# Nanobody substitutions against an HNH endonuclease from Hyphomicrobiales

Target sequence: MPKLRRLRDDAYNRQDGHCWYCGRLMSPADGIDSSRCTAEHLLPQCEGGKDKRDNVVAACWLCNSRRHRRKVPLSPEAYYIHVRALIAEGRWHVRCWMPDRILS

Starting nanobody, numbered sequentially along the chain: QVQLQESGGGLVQAGGSLRLSCAASGTISSIFYVGWYRQAPGKERELVAGILRSGSTAYADSVKSRFTISRDNAKNTVYLQMNSLKPEDTAVYYCAALRLFSDTDYYWGQGTQVTVSS

The two are predicted to dock like this:
Amino acid sequence: MPKLRRLRDDAYNRQDGHCWYCGRLMSPADGIDSSRCTAEHLLPQCEGGKDKRDNVVAACWLCNSRRHRRKVPLSPEAYYIHVRALIAEGRWHVRCWMPDRILS
Amino acid sequence: QVQLQESGGGLVQAGGSLRLSCAASGTISSIFYVGWYRQAPGKERELVAGILRSGSTAYADSVKSRFTISRDNAKNTVYLQMNSLKPEDTAVYYCAALRLFSDTDYYWGQGTQVTVSS
């Protein structure tokens, strides 16, 4: 999706490369690691959210993936608060998605 | 730099109400995130409620519908309205802020004691 990719890259630049949720620096979107940049809608499309500059932020793949795995869904802003609570408590952990590097 | 000062704590009977205030030394409307956290003796610090610059809020399940977080930009203050208080709510309550969404270091207040007697 060329439009969404452009919005993602614009958001990445506005955020100085930091994930909207956890704040860590992200790697390029075409990478394979958990820190890679993804597009995130603040108002989901199924709730009428549009592909617009003020509705798209950049989030690392790990934060995006973990939000999708939740039993109880959280909005992006509620999820931001959730992630930051876990960081403040020392309970937010990241992993490499390349198992051979983890084992070595 | 942001300095935060909590107030409004005290002793209250179960079922009662208190309103906590978190006053900021900087401009609160420019702060991306403010959260209320609490810590009871022998327990880990836990989120109570948070508010974003956008006005969006989130609450711990244990306080949903009883507590309300709000922000008054004119008074440079974030409030925590606590209703239907229970002895389990007894803790030191701290406000914490992140200036930018990406900050990793929190600004913490000194805390205010809330004690709920049965």
């Amino acid at each position: 999706m060329p439009k969404l990719r452009r919005l993602r890259d614009d958001a990445y630049n506005r955020q100085d490369g930091h994930c909207w949720y956890c704040g860590r620096l992200m790697s390029p979107a075409d990478g394979i690691d958990s820190s890679r940049c993804t597009a995130e809608h603040l108002l989901p499309q199924c709730e009428g959210g549009k592909d617009k500059r003020d509705n798209v932020v950049a989030a690392c793949w790990l934060c995006n993936s973990r939000r999708h795995r939740r039993k109880v869904p959280l909005s992006p802003e509620a999820y931001y608060i959730h992630v930051r609570a876990l960081i403040a408590e020392g309970r937010w952990h990241v992993r490499c998605w390349m198992p051979d590097r983890i084992l070595s | 730099q942001v300095q935060l000062q909590e107030s409004g704590g005290g002793l209250v009977q179960a079922g009662g109400s208190l309103r906590l205030s978190c006053a900021a030394s900087g401009t609160i409307s420019s702060i991306f995130y403010v959260g209320w956290y609490r810590q009871a003796p022998g327990k880990e610090r836990e989120l109570v409620a948070g508010i974003l610059r956008s006005g969006s809020t989130a609450y711990a399940d244990s306080v949903k519908s009883r507590f309300t977080i709000s922000r008054d930009n004119a008074k440079n203050t974030v409030y925590l309205q606590m209703n239907s208080l229970k002895p389990e709510d007894t803790a030191v309550y701290y406000c914490a802020a992140l200036r930018l969404f990406s900050d990793t270091d929190y600004y913490w207040g000194q805390g205010t004691q809330v004690t709920v007697s049965s």

Every structure and outcome here comes from computational prediction, and none was measured at the bench.

## Y33F

With Y33F in CDR1, predicted affinity fell. The binder's Tyr33 had rested against target Tyr80 and Ile81, but the model could not reliably place the phenylalanine version. Because the ring survived, the missing hydroxyl presumably mattered, although no hydrogen bond to the target explained why.

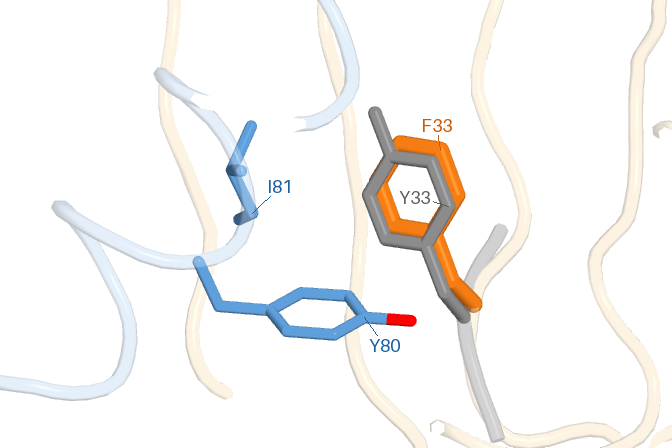
Y33F beside target Tyr80 and Ile81, with the old side chain in gray, the new one in orange and target residues in blue. These views use one predicted model apiece and draw its polar contacts as dashes; the description keeps to bonds found in a majority of the models.

## S102D

The calculation strongly disfavored S102D in CDR3. The binder's Ser102 had lain against target His18, and with aspartate the binding mode became uncertain. A carboxylate is costly to shield from water, so this spot may suit an uncharged side chain better.

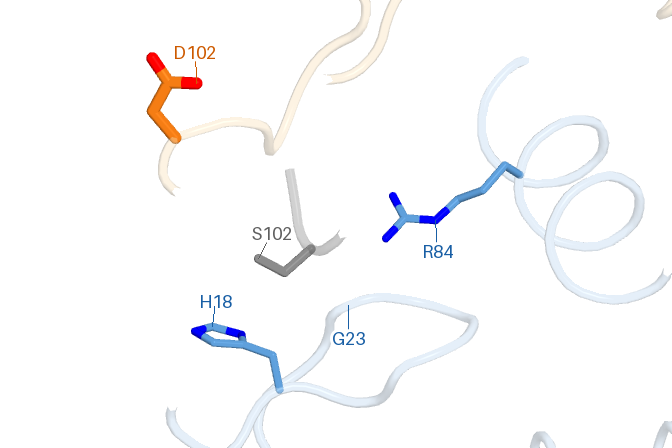
S102D laid onto the earlier design's pose, near target His18, Gly23 and Arg84.

## S102D+Y106L

Pairing S102D with Y106L, also in CDR3, sent predicted affinity sharply down and left no dependable pose. The binder's Tyr106 had touched target Arg84 and Ala88 and hydrogen-bonded to the Arg84 backbone, which a leucine side chain cannot do. Since S102D was already damaging alone, the cost of Y106L remained unknown.

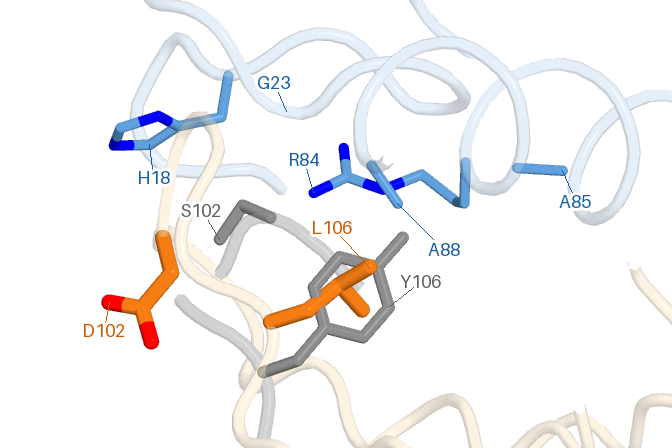
Y106L and S102D with target His18, Gly23, Arg84, Ala85 and Ala88.

## F32L

F32L in CDR1 underperformed badly in silico. The binder's Phe32 had nestled against target Trp20 and Tyr80, whereas the leucine candidate could not be docked with any certainty. Leucine is also hydrophobic, which suggested that these aromatic neighbors needed the broad, flat face of a ring.

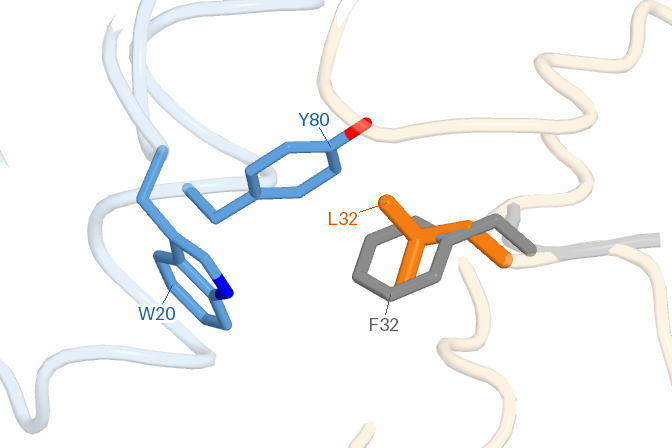
F32L next to target Trp20 and Tyr80.

## F32Y+S102I

Predicted affinity held about level with F32Y+S102I, and the starting sequence remained the working design. The binder's Tyr32 kept target Tyr80 but lost Trp20, while Ile102 met target His18 as serine had. Elsewhere in CDR3, Thr104 reached target Gly23 and Phe101 let go of His18. Both changes seemed tolerable, though one could have offset the other.

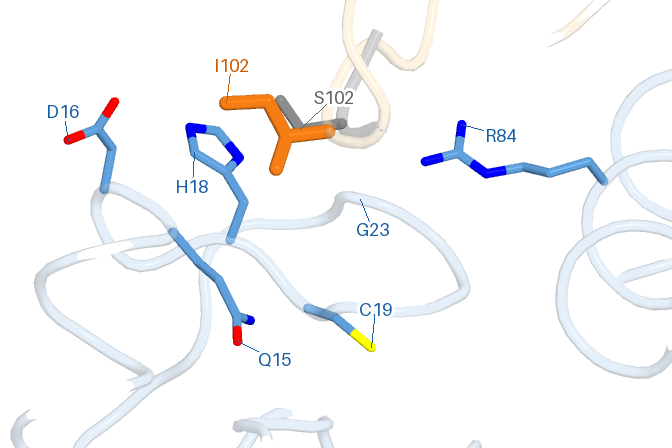
S102I among target Gln15, Asp16, His18, Cys19, Gly23 and Arg84.

## F32I+F101M

Combining F32I with F101M in CDR3 produced a large drop in predicted affinity, with no trustworthy complex. The binder's Phe101 had contacted target Gln15, His18 and Trp20, while its backbone hydrogen-bonded to Tyr80 and Arg84. The F32L result made the missing ring at position 32 a plausible cause, but methionine was not tested separately.

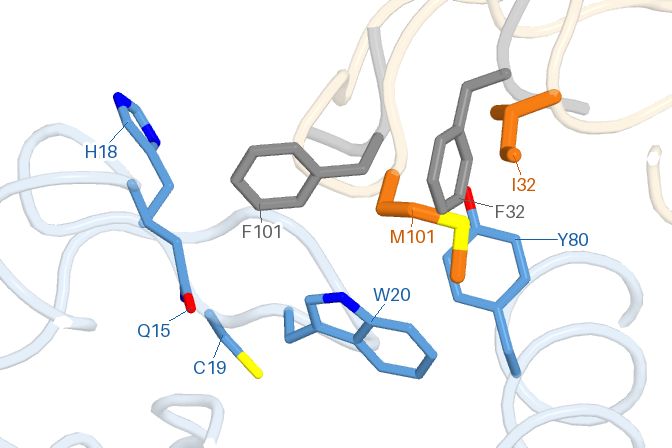
F101M and F32I with target Gln15, His18, Cys19, Trp20 and Tyr80.

## S56L+F101L

The candidate carrying S56L in CDR2 and F101L was heavily disfavored by the calculation, and its placement was unresolved. Leucine could not reproduce the hydrogen bond from the binder's Ser56 to target Glu77, and the second substitution reshaped the side chain facing target Trp20. Either change, or both, could have been responsible.

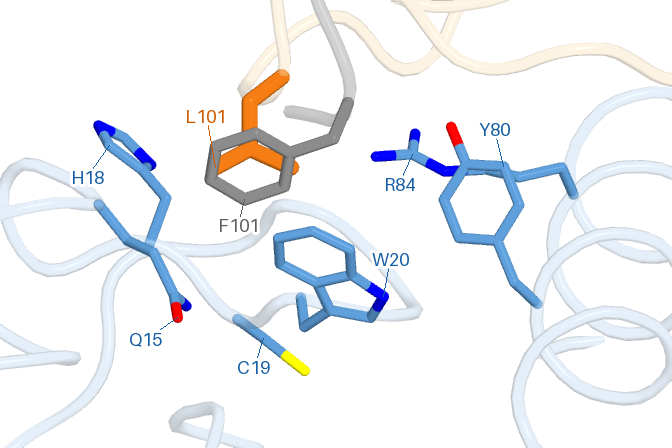
F101L near target Gln15, His18, Cys19, Trp20, Tyr80 and Arg84.

## L52K+F101V

Predicted affinity plunged with L52K in CDR2 plus F101V. The binder's Leu52 had sat against target Glu77, Tyr80 and Ile81, and no credible pose emerged for the new pair. Lysine might pair with Glu77, but it would also bring charge to a largely nonpolar patch. This candidate alone could not separate that effect from the valine's.

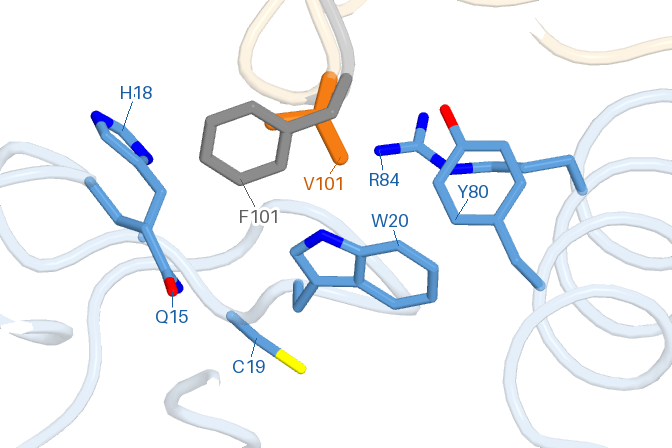
F101V laid onto the earlier design's pose, near target Gln15, His18, Trp20, Tyr80 and Arg84.

## L98M

On its own, L98M in CDR3 underperformed by a wide margin in silico. The binder's Leu98 had leaned on target Arg84, and with methionine the model found no convincing arrangement. A longer, more flexible chain may have fitted poorly beside an arginine that the binder's Phe101, Asp103 and Tyr106 also engaged.

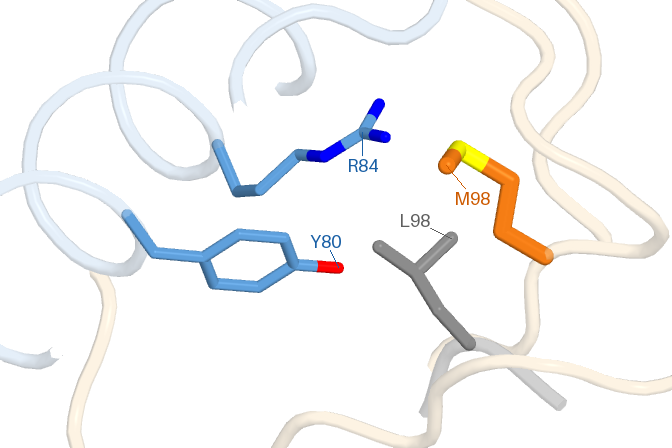
L98M beside target Tyr80 and Arg84.

## L98F+L100G

Two CDR3 substitutions, L98F+L100G, lowered predicted affinity steeply and left the pose in doubt. Phenylalanine added bulk where the binder's Leu98 had met target Arg84. Leu100 had only grazed target Tyr80, but glycine could have loosened the loop, so crowding and flexibility were both possible explanations.

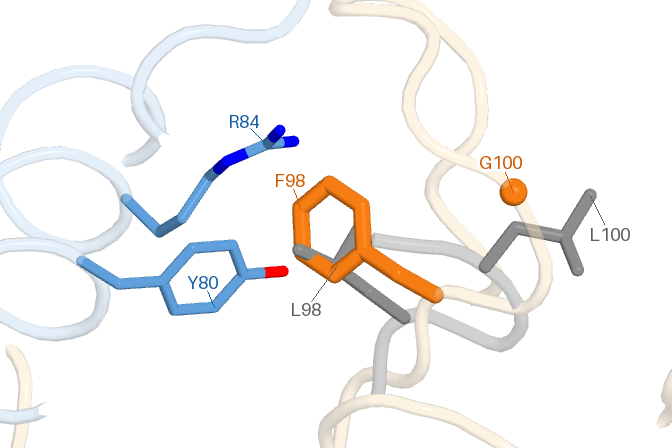
L98F and L100G with target Tyr80 and Arg84.

## L52Q+F101L

The calculation came down firmly against L52Q+F101L, yielding no reliable binding mode. Glutamine put a polar amide where the binder's Leu52 had covered target Tyr80 and Ile81, a likely mismatch. However, F101L had now appeared in two poor candidates, so its share could not be dismissed.

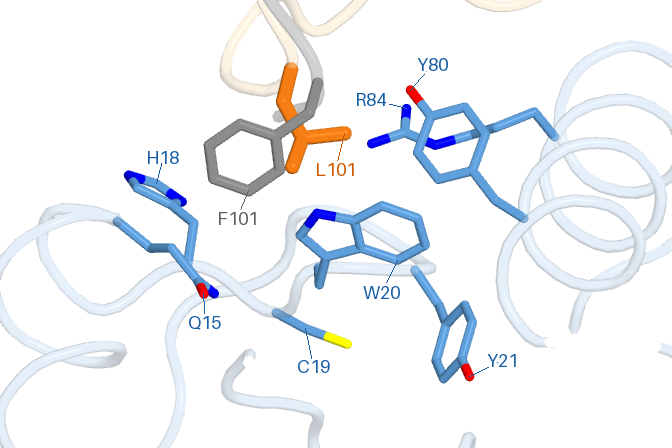
F101L laid onto the earlier design's pose, near target Gln15, His18, Trp20, Tyr21, Tyr80 and Arg84.

## S56F+L98V

Predicted affinity rose with S56F+L98V, and this candidate became the working design. The binder's Phe56 gave up serine's hydrogen bond but spread across target Glu77, Ala78 and Ile81, while the shorter Val98 only brushed target Tyr80 and Arg84.

Some contacts disappeared, namely binder Tyr37 with target Ala85, binder Phe101 with His18, and binder Tyr106 with Ala88. Wider coverage of the target helix and more room around Arg84 might each have helped, but neither substitution was isolated.

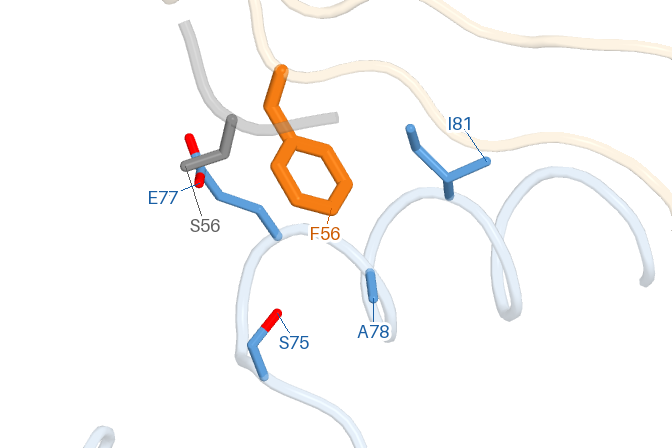
S56F beside target Ser75, Glu77, Ala78 and Ile81.

## L100T

Added to that design, L100T outperformed it in silico and was carried forward. The binder's Thr100 skimmed target Tyr80 just as leucine had, so direct contact did not explain the gain. Binder Tyr37 regained target Ala85 and binder Tyr106 regained Ala88, suggesting that the smaller, more polar residue helped the nanobody settle against the helix.

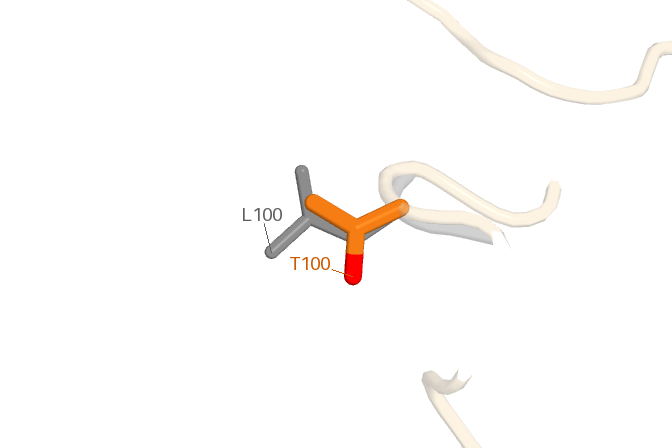
L100T, with no target residue close enough to be drawn.

## L52A

L52A caused a severe fall in predicted affinity. Where the binder's Leu52 had spanned target Glu77, Tyr80 and Ile81, alanine offered only a methyl group, and the complex could no longer be modelled with assurance. This single change indicated that the patch needed a substantial side chain to fill it.

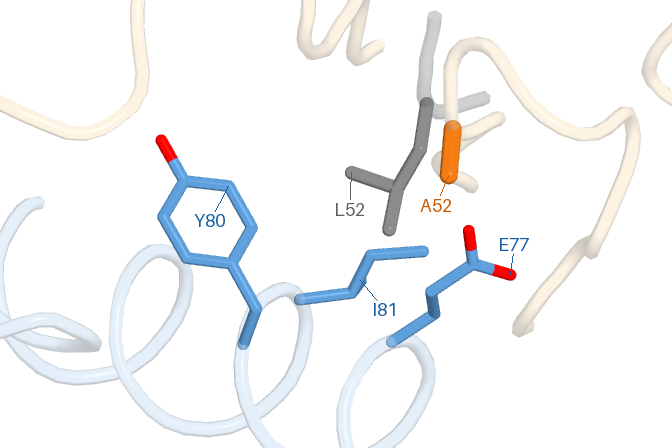
L52A facing target Glu77, Tyr80 and Ile81.

## G50S+F56L

In CDR2, G50S+F56L was strongly disfavored by the calculation and gave no clear pose. Serine added a polar group where the binder's Gly50 had just reached target Ile81, and leucine replaced the ring lying over target Glu77, Ala78 and Ile81. Both candidates with Leu56 had fared poorly, though each carried another change.

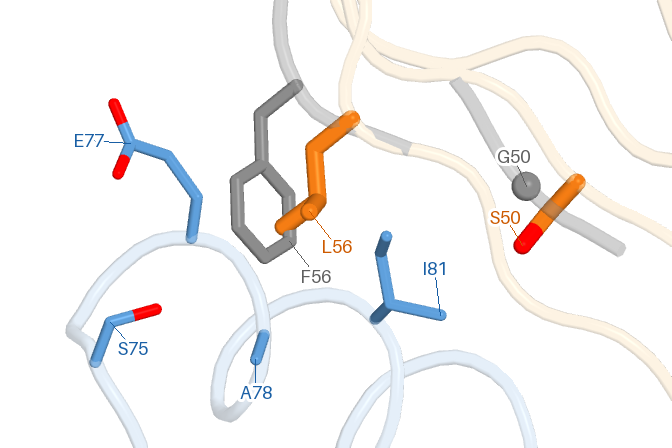
F56L and G50S with target Ser75, Glu77, Ala78 and Ile81.

## L52M

The L52M candidate underperformed the working design in silico. Its Met52 still reached target Glu77, Tyr80 and Ile81, but binder Tyr33 lost target Arg84, binder Tyr37 lost Ala85, and the backbone hydrogen bond between binder Leu47 and target Glu89 vanished. Leucine's branched shape apparently seated the surrounding interface better.

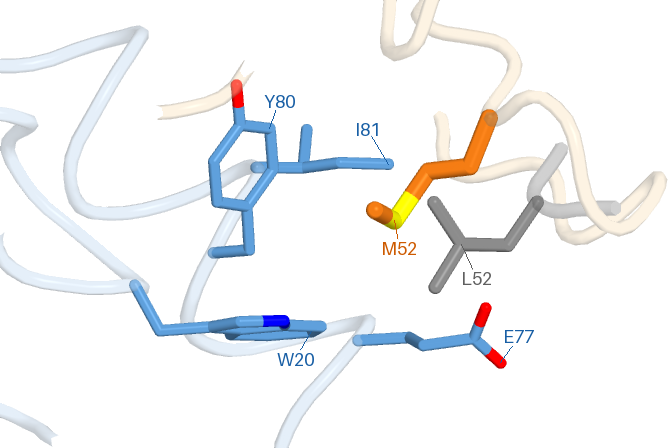
L52M among target Trp20, Glu77, Tyr80 and Ile81.

## F101V

Tried alone, F101V raised predicted affinity and joined the working design. The binder's Val101 traded phenylalanine's contact with target Gln15 for one with Tyr80, keeping Trp20 and the backbone hydrogen bonds to Tyr80 and Arg84. Binder Val98 also closed in on target Arg84.

The compact side chain may have let the loop sit more snugly. This cast suspicion on lysine in the earlier L52K+F101V pair, although the background had changed since then.

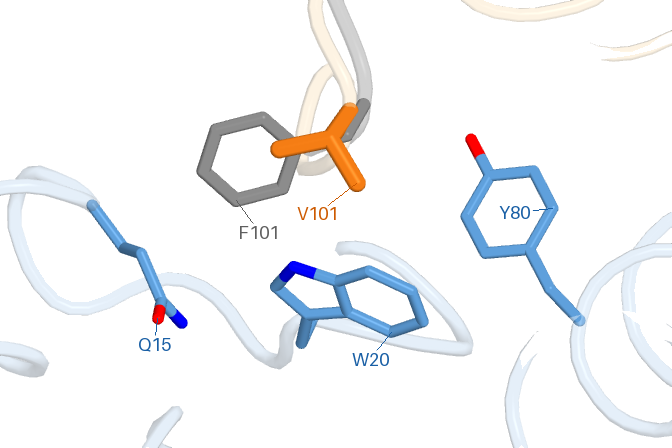
F101V near target Gln15, Trp20 and Tyr80.

## G50A

G50A left predicted affinity essentially unchanged and was not kept. The binder's Ala50 made fuller contact with target Ile81 than glycine had, and binder Thr104 gained a hydrogen bond to target His18. There was evidently room for a methyl group, but the extra contacts brought no clear benefit.

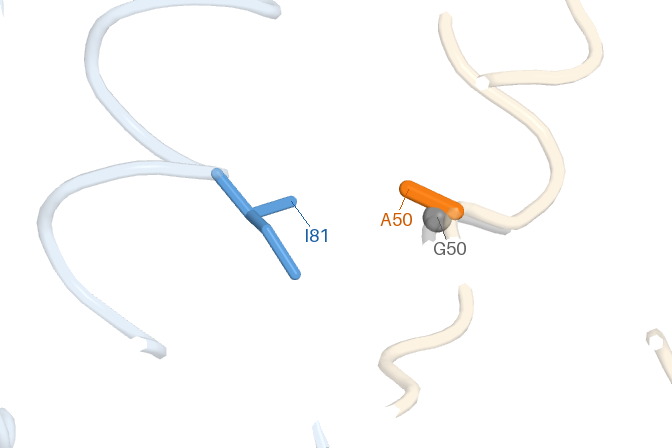
G50A next to target Ile81.

## S102P

The calculation disfavored S102P, so the working design stood. The binder's Pro102 kept serine's contacts with target Gln15 and His18 and added Cys19, but the pose shifted, perhaps because proline constrained the loop backbone.

Binder Leu47 picked up target Arg84, binder Thr104 met His18, and binder Tyr106 formed a new hydrogen bond to Arg84. In exchange, binder Tyr33 lost target Ile81, binder Tyr37 lost Ala85, and binder Arg45 lost its hydrogen bond to the Ala88 backbone.

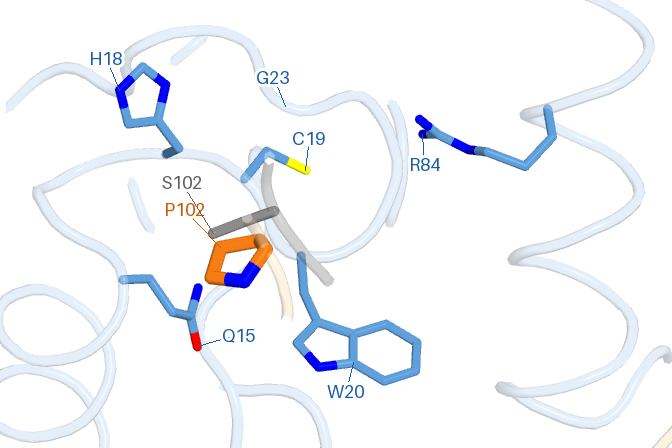
S102P among target Gln15, His18, Cys19, Trp20, Gly23 and Arg84.

## The resulting design and what the predictions favor

The best design carried S56F+L98V+L100T+F101V. It far outperformed the starting nanobody in silico, and its interface was predicted with confidence.

Final sequence: QVQLQESGGGLVQAGGSLRLSCAASGTISSIFYVGWYRQAPGKERELVAGILRSGFTAYADSVKSRFTISRDNAKNTVYLQMNSLKPEDTAVYYCAAVRTVSDTDYYWGQGTQVTVSS

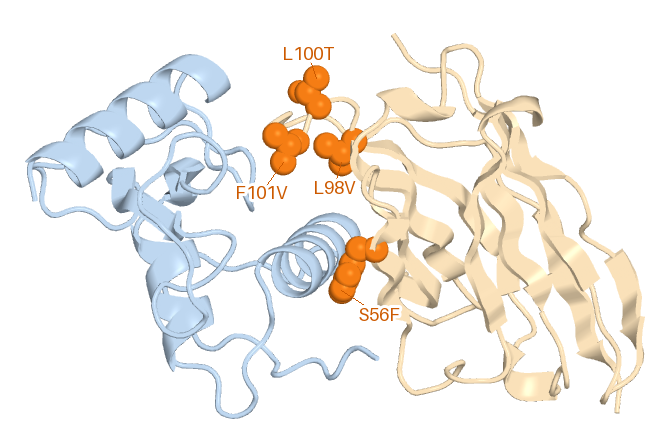
The whole final complex, with the target in pale blue, the binder in pale orange and side chains that differ from the start as orange spheres.

The predictions favored a binder that covered the target helix from Glu77 to Glu89, along with the loop around His18 and Trp20. Near target Tyr80 and Ile81, that meant an aromatic ring at binder position 32, tyrosine at 33 and leucine at 52. Phenylalanine at 56 extended the coverage, though its gain came jointly with Val98, and binder Ser54 supplied a hydrogen bond to target Glu77.

In CDR3, the calculation preferred compact side chains: valine at 98 and 101, threonine at 100 and serine at 102. The backbones of binder Val101 and Asp103, together with Tyr106, held target Arg84 through hydrogen bonds. The binder's framework residues Tyr37, Arg45, Leu47 and Trp108 engaged target Ala85, Ala88 and Glu89, but were never varied.

The clearest things to avoid, each disfavored as a single substitution in the binder, were leucine at 32, phenylalanine at 33, alanine or methionine at 52, methionine at 98, and aspartate or proline at 102.